# Reading a Protein Interface: A Minibinder Against the Deacylase YbaK

The target is YbaK from Vibrionaceae, a deacylase that removes cysteine wrongly attached to proline tRNA; the chain used may be one domain of it. The binder is an 85-residue minibinder. Structures and outcomes alike were computed here, and no laboratory measurement supports them.

Target sequence: MTSIDTPILSILRDAGIAHRLLPHESEATTILDAATQRGVKPDQLVKSMLLRDMGGQMALACVPGTASVDPKKVRDLLGCRRMTMVDSKHVQSITGYSPGMVTPISVFGMLPIFFDPSLGEFEYINISSGSPMAGVELRFQDLVDFCGPTIADIRRDDETAT

Starting binder sequence: HYETIDDYVRAFAAKMRELGMTPEDALAFLESPEADAGLAEFFGPEIWGALSPAEREEVKDDIFDYVAEEHVLEMERNGELAPYF

Folding the sequences together gives this model.
């Protein structure tokens, strides 16, 4: 495992938040691959999606790894129109962060953060470490306490849901 | 034919996706001067003509919502969300 030092890890240390690096053998490119390499369940990964509306308002929407964000639910909560995912190729020009640095920890205080309630079904969850070679595990409640998310239904309904 | 407004909305969004339109492409069209004429042609003048200006804007919002939702699913299928976890 190579030495990993990122702004996300610095934030966690400076805040005194207990956490654990979960190294990868190779760069993880999918939720399932990352979960397998970390030895955790896919739904313990926090999938963070940066959204924007047509006026440049942004939000971070977080769901478990096997869920999808519903942009309509997020725009309804914000009271704005026409909200969409920011493509990873545009993240740096819009935020100044590389894509792997867009996490609830790194964007706290910059934009609204939404957590789907299903994230709270796990005591421990994972976020990006800021490196493709590791995730970082921390307590769900510590993450909530640090970044102060709005907890609301923001995940896509299944087609079989009635 | 028993088609709802939402059926037309979903069909238009599906056409935009079939044409390879990104959410940015869809937004540009929906905000363009050509949007009302294009939607009038697709929905038909009887259905579109019965909509108030506010209802027409809601239709555009609903079209965009379907495009944005499907864009998320496409990015997930293509593995293009890796930086976000």
């Amino acid at each position: 495992m190579t030495s990993i030092d990122t702004p996300i890890l610095s934030i966690l240390r400076d805040a005194g938040i207990a956490h654990r690096l979960l190294p990868h053998e190779s760069e993880a490119t999918t939720i399932l691959d990352a979960a397998t390499q970390r030895g955790v369940k896919p739904d313990q990964l926090v999938k963070s999606m940066l959204l924007r509306d047509m006026g440049g308002q942004m939000a971070l929407a977080c769901v478990p790894g096997t869920a999808s964000v519903d942009p309509k639910k997020v725009r309804d909560l914000l009271g704005c129109r026409r909200m969409t995912m920011v493509d990873s190729k545009h993240v740096q020009s819009i935020t100044g962060y590389s894509p792997g640095m867009v996490t609830p920890i790194s964007v706290f205080g910059m934009l609204p953060i939404f957590f789907d309630p299903s994230l709270g079904e796990f005591e421990y969850i994972n976020i990006s470490s800021g490196s493709p070679m590791a995730g970082v595990e921390l307590r769900f409640q510590d993450l909530v306490d640090f970044c102060g998310p709005t907890i609301a239904d923001i995940r896509r309904d299944d087609e079989t849901a009635t | 034919h028993y088609e709802t407004i939402d059926d037309y909305v979903r069909a238009f969004a599906a056409k935009m996706r079939e044409l390879g339109m990104t959410p940015e492409d869809a937004l540009a069209f929906l905000e363009s001067p050509e949007a009302d004429a294009g939607l009038a042609e697709f929905f038909g003048p009887e259905i579109w003509g019965a909509l108030s200006p506010a209802e027409r804007e809601e239709v555009k919002d609903d079209i965009f919502d379907y495009v944005a939702e499907e864009h998320v699913l496409e990015m997930e299928r293509n593995g293009e969300l890796a930086p976000y976890f």

## The site and the starting interface

The target's site combines greasy and positively charged surface. Met49, Met54, Met83 and Met85 supply much of the hydrophobic character, with Pro71 and Thr84 nearby. Around them lie basic residues: Lys47, Arg52, Lys72, Arg75, Arg81, Arg82 and Arg156. A separate patch, formed by Thr30, Ile31, Ala34 and Leu45, lies near Arg38.

The binder met this surface mainly with helix 5, helped by helix 2 and the C-terminal tail. On helix 5, acidic residues faced the target's basic ones, while Phe64, Ala68 and Val72 made nonpolar contacts. At the tail, Phe85 occupied the patch near Arg38.

In each trial below, substitutions were made in the current template, which changed only when a variant was predicted to bind better. Try to guess each outcome from the old residue's contacts before reading on.

## Helix 5 and its neighbor, helix 2

**Trial 1** tested Glu31Tyr/Ala68Gln. In the template, binder Glu31 on helix 2 only grazed target Arg82, while Ala68 on helix 5 packed against target Pro71 and Thr84. The predicted effect of the pair on binding, judged against the template, was a large reduction, so the template stayed. The model gave no reliable placement for the variant, so its new contacts cannot be read. Gln is larger and more polar than Ala, which may have suited this close contact poorly, but the trial could not separate the two substitutions.

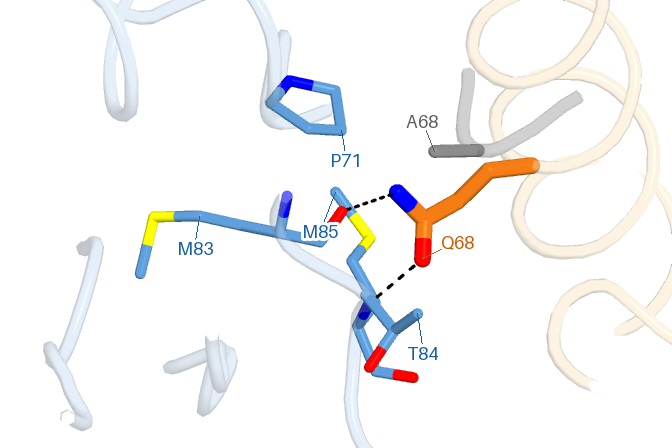
Close-up of Ala68Gln, with the old side chain gray, the new one orange, and target residues Pro71, Met83, Thr84 and Met85 blue. Only one of the repeated predictions is pictured each time, with dashes for its possible hydrogen bonds; only those that persist from model to model count as bonds in the text.

**Trial 2** tested Glu57Tyr/Ala68Tyr. Binder Glu57 formed salt bridges with target Arg81 and Arg82; Ala68 again rested on target Pro71 and Thr84. With both substitutions introduced, the predicted verdict for binding was severe impairment, and the template was kept. Once more the model did not settle on a dependable arrangement. The loss of a negative charge at 57 and the added bulk at 68 are both plausible causes, and neither was isolated.

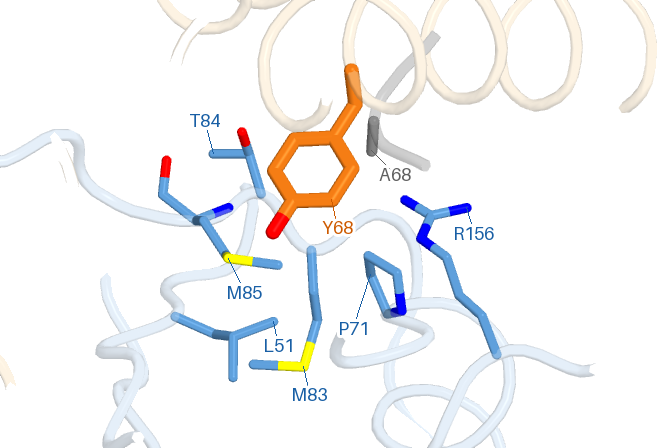
Close-up of Ala68Tyr, with the old side chain gray, the new one orange, and target residues Leu51, Pro71, Met83, Thr84, Met85 and Arg156 blue.

**Trial 3** tested Glu31Asp/Leu73Arg. Glu31 sat at the edge of target Arg82, and Leu73, farther along helix 5, packed against target Arg156. Against the target, the variant was predicted to perform far worse than the template, which therefore remained in place. Asp31 now packed against target Met54, but Arg73 lay close to Arg156, and contacts from binder Pro23, Leu27 and Asp65 were lost. Two positive charges near each other should repel, a likely contributor, though the share due to Glu31Asp remained unknown.

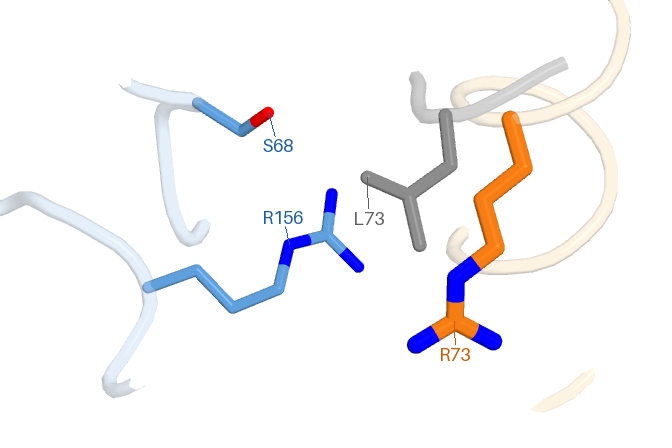
Close-up of Leu73Arg, with the old side chain gray, the new one orange, and target residues Ser68 and Arg156 blue.

## Facing the arginine pair

**Trial 4** tested Asp61Phe. Binder Asp61, on helix 5, formed salt bridges with target Arg81 and Arg82. Once Phe was introduced, the design became, by prediction, a much weaker binder, and the template did not change. Phe61 packed against Arg82 but could not replace the charge pairing, and neighboring Glu57 also lost its salt bridges to both arginines. The likely reason is that a neutral ring left these positive charges poorly answered.

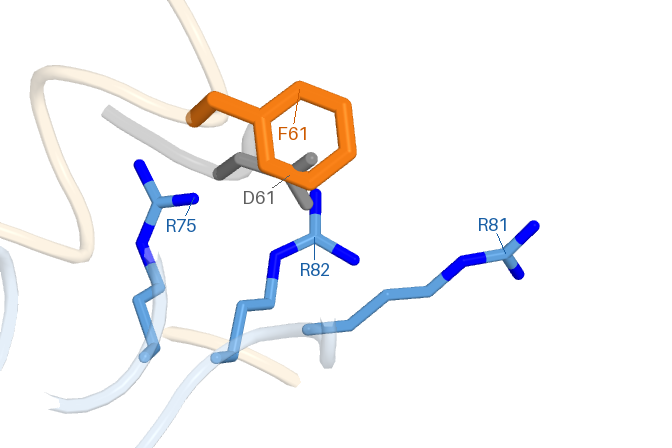
Close-up of Asp61Phe, with the old side chain gray, the new one orange, and target residues Arg75, Arg81 and Arg82 blue.

**Trial 5** tested Glu31Tyr alone. Glu31 made only marginal contact with target Arg82. Glu31Tyr on the target: probable impairment, according to the prediction, so the template was retained. Tyr31 did pack against Arg82, yet binder Glu57 lost its salt bridge with that arginine, and packing by Phe64 on Met83 and by Asp65 on Arg75 disappeared. An added aromatic contact seems not to have compensated for removing a negative charge from this basic area.

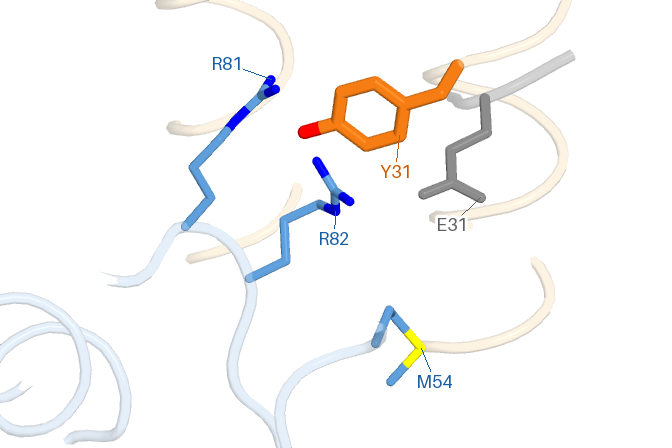
Close-up of Glu31Tyr, with the old side chain gray, the new one orange, and target residues Met54, Arg81 and Arg82 blue.

## Around the methionines

**Trial 6** tested His71Tyr. Binder His71, on helix 5, came near target Thr84 and Met85 without making much of either. The predicted effect on binding, judged against the template, was an improvement, and His71Tyr was carried forward. Tyr71 packed against Met85 and formed a hydrogen bond to target Asp87. A larger aromatic side chain with a polar hydroxyl probably suited this mixed surface better.

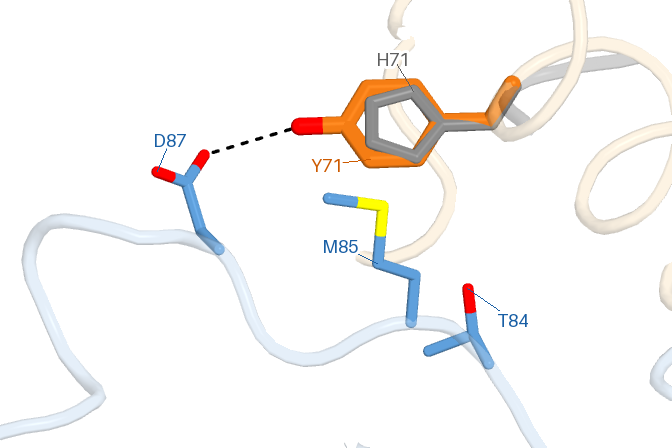
Close-up of His71Tyr, with the old side chain gray, the new one orange, and target residues Thr84, Met85 and Asp87 blue.

**Trial 7** tested Met75Asn. In the new template, binder Met75 on helix 5 packed against target Met85. With Asn introduced, the predicted verdict for binding was no real change, and the substitution was not carried forward. Asn75 still touched Met85, and binder Val72 now reached it too, while Tyr84 lost a backbone-to-backbone hydrogen bond with target Ser48. The preserved contact at Met85 may explain why a shorter, polar side chain was tolerated.

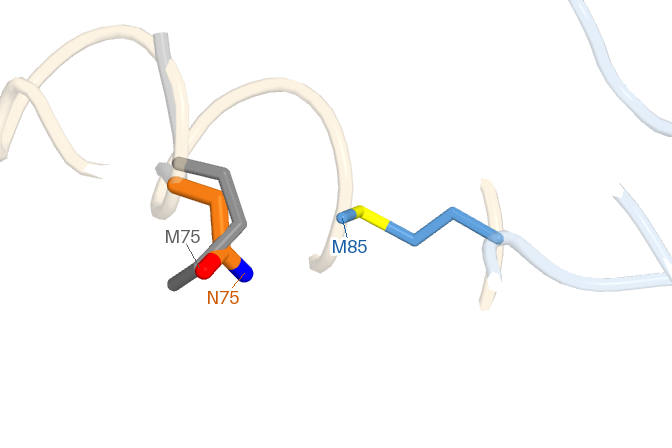
Close-up of Met75Asn, with the old side chain gray, the new one orange, and target residue Met85 blue.

**Trial 8** tested Leu27Tyr. Binder Leu27, on helix 2, packed against target Met54. Against the target, the variant was predicted to perform on par with the template, so Leu27 stayed. Tyr27 kept the Met54 contact and added one with Arg82; Phe64 and Val72 also gained methionine contacts. These additions did not translate into a predicted gain, and the contacts alone do not show why.

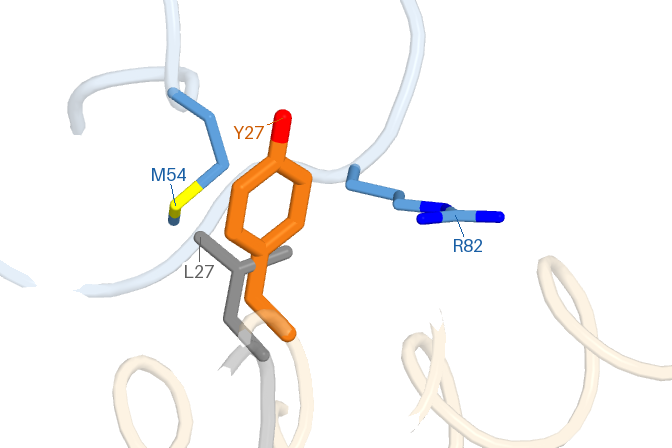
Close-up of Leu27Tyr, with the old side chain gray, the new one orange, and target residues Met54 and Arg82 blue.

**Trial 9** tested Leu27Lys/Glu57Gln. Leu27 packed against target Met54, while Glu57 held target Arg81 and Arg82 through salt bridges. Once both substitutions were introduced, the design became, by prediction, a much weaker binder, and neither was kept. Lys27 still packed against Met54, but Gln57 only brushed Arg82. Binder Asp62 and Asp65 formed new salt bridges with Arg81, apparently without making up the loss. Together the substitutions made the binder less negative opposite a basic surface, a likely problem, but their separate effects were not resolved.

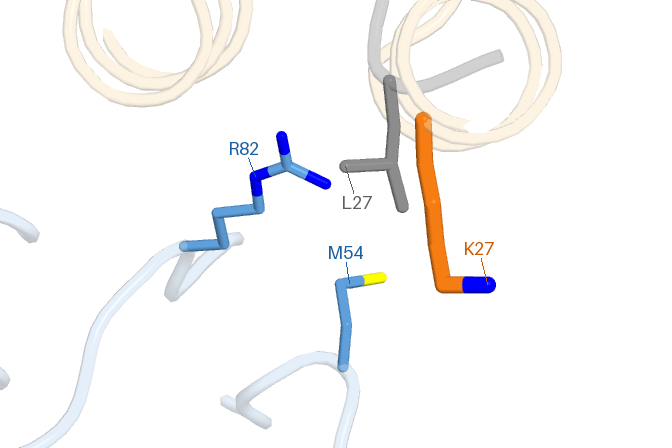
Close-up of Leu27Lys, with the old side chain gray, the new one orange, and target residues Met54 and Arg82 blue.

## The tail and the acidic face of helix 5

**Trial 10** tested Pro83Gly. Binder Pro83, in the C-terminal loop, packed against target Pro99. Pro83Gly on the target: probable improvement, by prediction, and Gly83 joined the template. Gly83 itself came only marginally near target Gly100 and Ser128. Elsewhere, Glu31 exchanged a salt bridge with Arg82 for one with Arg52, and Leu27 moved its packing from Met54 to Thr84. Gly is more flexible than Pro, which might have helped the tail settle, but the contacts do not establish this.

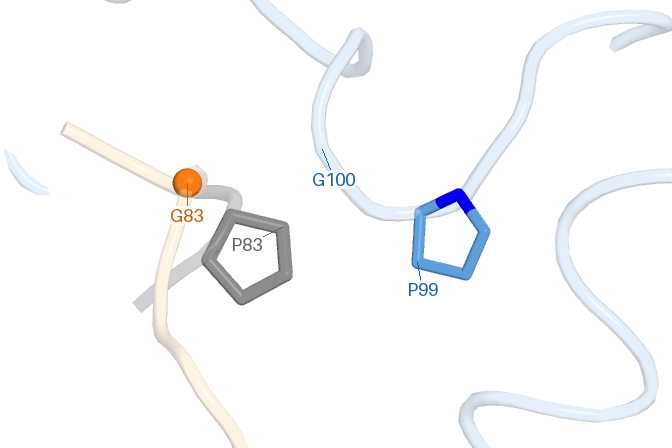
Close-up of Pro83Gly, with the old side chain gray, the new one orange, and target residues Pro99 and Gly100 blue.

**Trial 11** tested Glu76Ala. Binder Glu76, on helix 5, formed a salt bridge with target Lys47 and both hydrogen-bonded to and packed against target Ser68. The predicted effect on binding, judged against the template, was a large reduction, so Glu76 remained. Ala76 had no lasting contact with the target. Losing the charge and the polar interactions is the most likely reason.

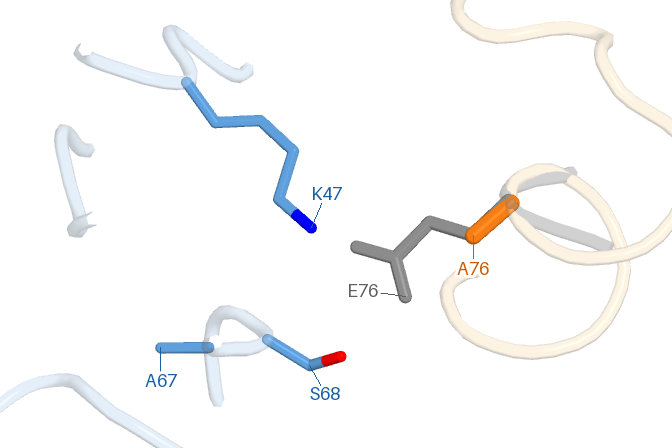
Close-up of Glu76Ala, with the old side chain gray, the new one orange, and target residues Lys47, Ala67 and Ser68 blue.

**Trial 12** tested Asp61Ile. Asp61 was still paired with target Arg81 and Arg82 through salt bridges. With Ile introduced, the predicted verdict for binding was severe impairment, and the template held. Ile61 only skimmed Arg75, Arg81 and Arg82. As with Phe at this position, an uncharged side chain probably could not satisfy the arginines.

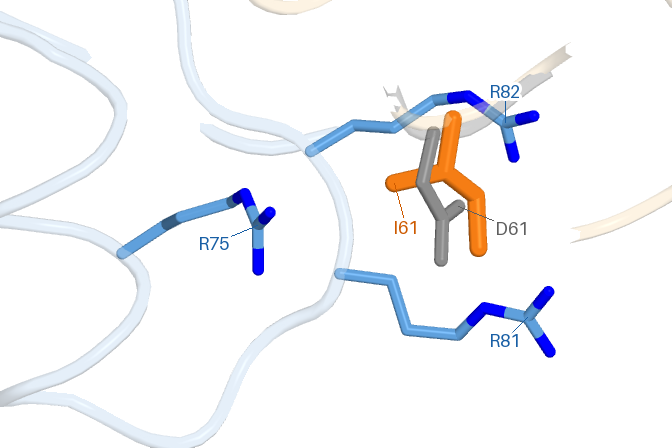
Close-up of Asp61Ile, with the old side chain gray, the new one orange, and target residues Arg75, Arg81 and Arg82 blue.

**Trial 13** tested Ala82Val. Binder Ala82, in the C-terminal loop, packed against target Thr29. Against the target, the variant was predicted to perform on par with the template, and Ala82 was retained. Val82 packed against the same threonine. The modest increase in nonpolar bulk apparently made little difference.

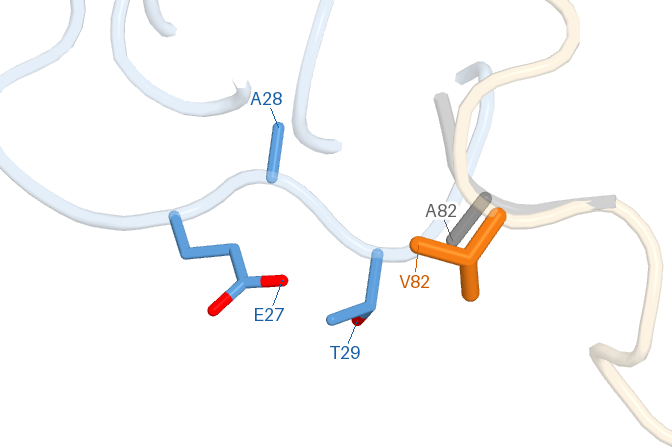
Close-up of Ala82Val, with the old side chain gray, the new one orange, and target residues Glu27, Ala28 and Thr29 blue.

**Trial 14** tested Glu69Gln/Glu80Asn. Binder Glu69, on helix 5, packed against target Arg156 and formed a salt bridge with it; Glu80, in the following loop, had no stable target contact. Once both were introduced, the design became, by prediction, a tighter binder, and the pair was carried forward. Gln69 hydrogen-bonded to and packed against target Asp70, while its backbone hydrogen-bonded to Arg156. Binder Glu70 now formed the salt bridge with Arg156, and Asn80 barely approached Ser88. Neutral Gln probably sits more easily beside Asp70 than Glu would, but the gain belongs to the pair.

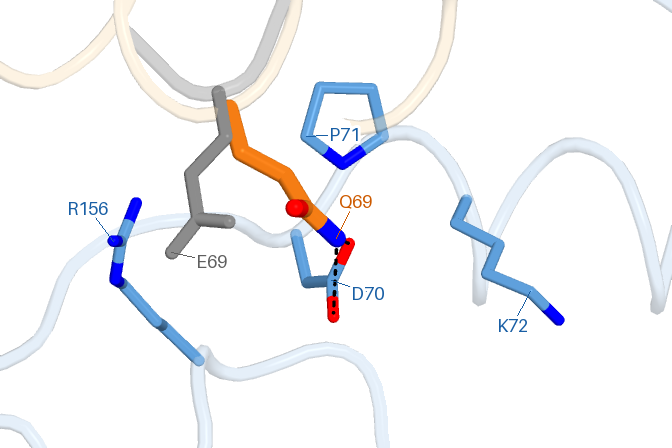
Close-up of Glu69Gln, with the old side chain gray, the new one orange, and target residues Asp70, Pro71, Lys72 and Arg156 blue.

## The terminal residue and the helix 5 aromatic

**Trial 15** tested Phe85Asp. Binder Phe85, the last residue, packed against target Thr29, Thr30, Ile31, Ala34 and Leu45, and its backbone hydrogen-bonded to Arg38. Phe85Asp on the target: probable wash, by prediction, so Phe85 stayed. Asp85 formed a salt bridge with Arg38, packed against Ile127 and Ser128, and hydrogen-bonded to the backbone of Ser128. New charge pairing may have offset the lost hydrophobic contact.

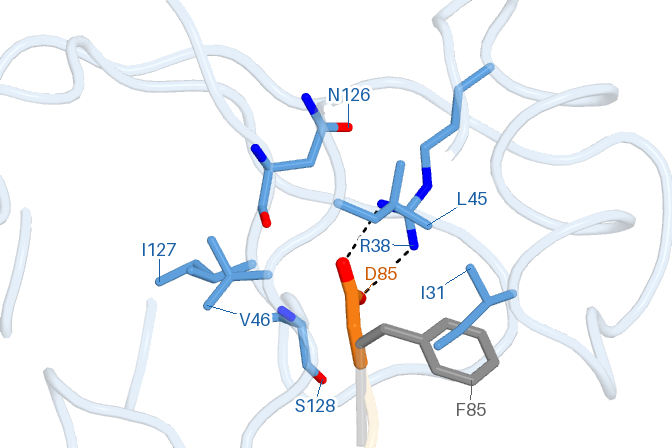
Close-up of Phe85Asp, with the old side chain gray, the new one orange, and target residues Ile31, Arg38, Leu45, Val46, Asn126, Ile127 and Ser128 blue.

**Trial 16** tested Phe64Asp. Binder Phe64, on helix 5, packed against target Met54, Arg82, Met83 and Thr84. The predicted effect on binding, judged against the template, was a reduction, and Phe64 was kept. Asp64 still packed against Arg82 and hydrogen-bonded to the backbone of Met83, but its contacts with Met54 and Thr84 were gone. A small charged side chain probably could not replace the aromatic one on this largely nonpolar surface.

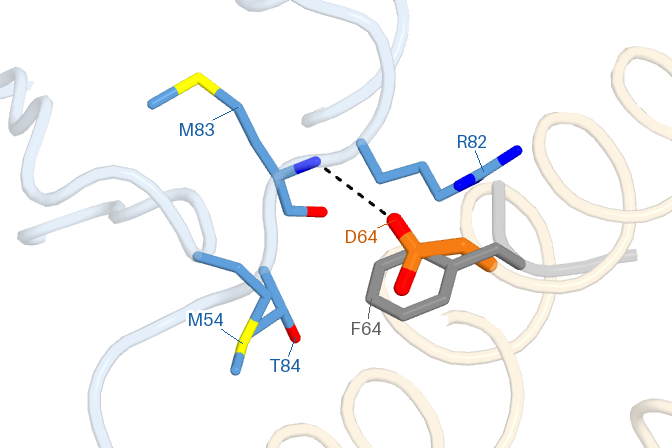
Close-up of Phe64Asp, with the old side chain gray, the new one orange, and target residues Met54, Arg82, Met83 and Thr84 blue.

## What this target wants from a binder

The best design overall was the template left after the last trial. It carried His71Tyr, Pro83Gly and Glu69Gln/Glu80Asn, and was predicted to bind far better than the starting design.

Final binder sequence: HYETIDDYVRAFAAKMRELGMTPEDALAFLESPEADAGLAEFFGPEIWGALSPAEREEVKDDIFDYVAQEYVLEMERNGNLAGYF

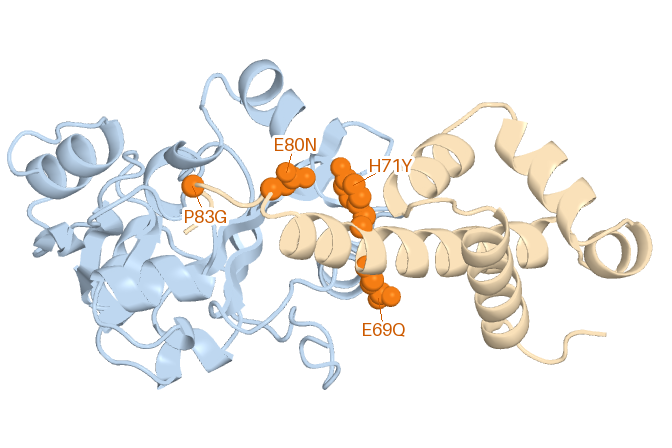
The whole final complex, with the target pale blue, the binder pale orange, and the side chains that differ from the start shown as orange spheres.

The predictions favor negative charge opposite the target's basic residues. Position 61 is the clearest case: Asp pairs with Arg81 and Arg82, and both Phe and Ile were predicted to be far worse. Glu76 is similarly valuable opposite Lys47 and Ser68. At position 31, Glu was favored over Tyr, while Asp was tried only alongside another change. Glu57 also pairs with the arginines, but its replacements were never tested alone.

Between those charges, the predictions favor nonpolar and aromatic contact. Phe64 suits the surface around Met54, Met83 and Thr84 better than Asp does. Tyr71 combines packing on Met85 with a hydrogen bond to Asp87. Ala68 lies against Pro71 and Thr84, and larger residues there appeared only in failing pairs, so keeping it small is sensible but unproven. The same caution applies to keeping Leu73 rather than placing Arg beside Arg156.

Other positions look more forgiving. Leu or Tyr at 27, Met or Asn at 75, Ala or Val at 82, and Phe or Asp at 85 were predicted to be about equal. Lys27 remains unresolved because it was tested with Glu57Gln. Gly was favored over Pro at 83, for reasons the contacts leave open. Gln69 and Asn80 were favored together, with no way to divide the credit.

For a new design against this site, the predictions favor preserving the acidic partners first, then filling the methionine-lined surface with well-placed nonpolar or aromatic side chains. They advise against trading a salt bridge for a greasy contact at position 61, or an aromatic contact for a charge at position 64. A new contact is not enough by itself: Tyr31 gained one and was still predicted to bind less well.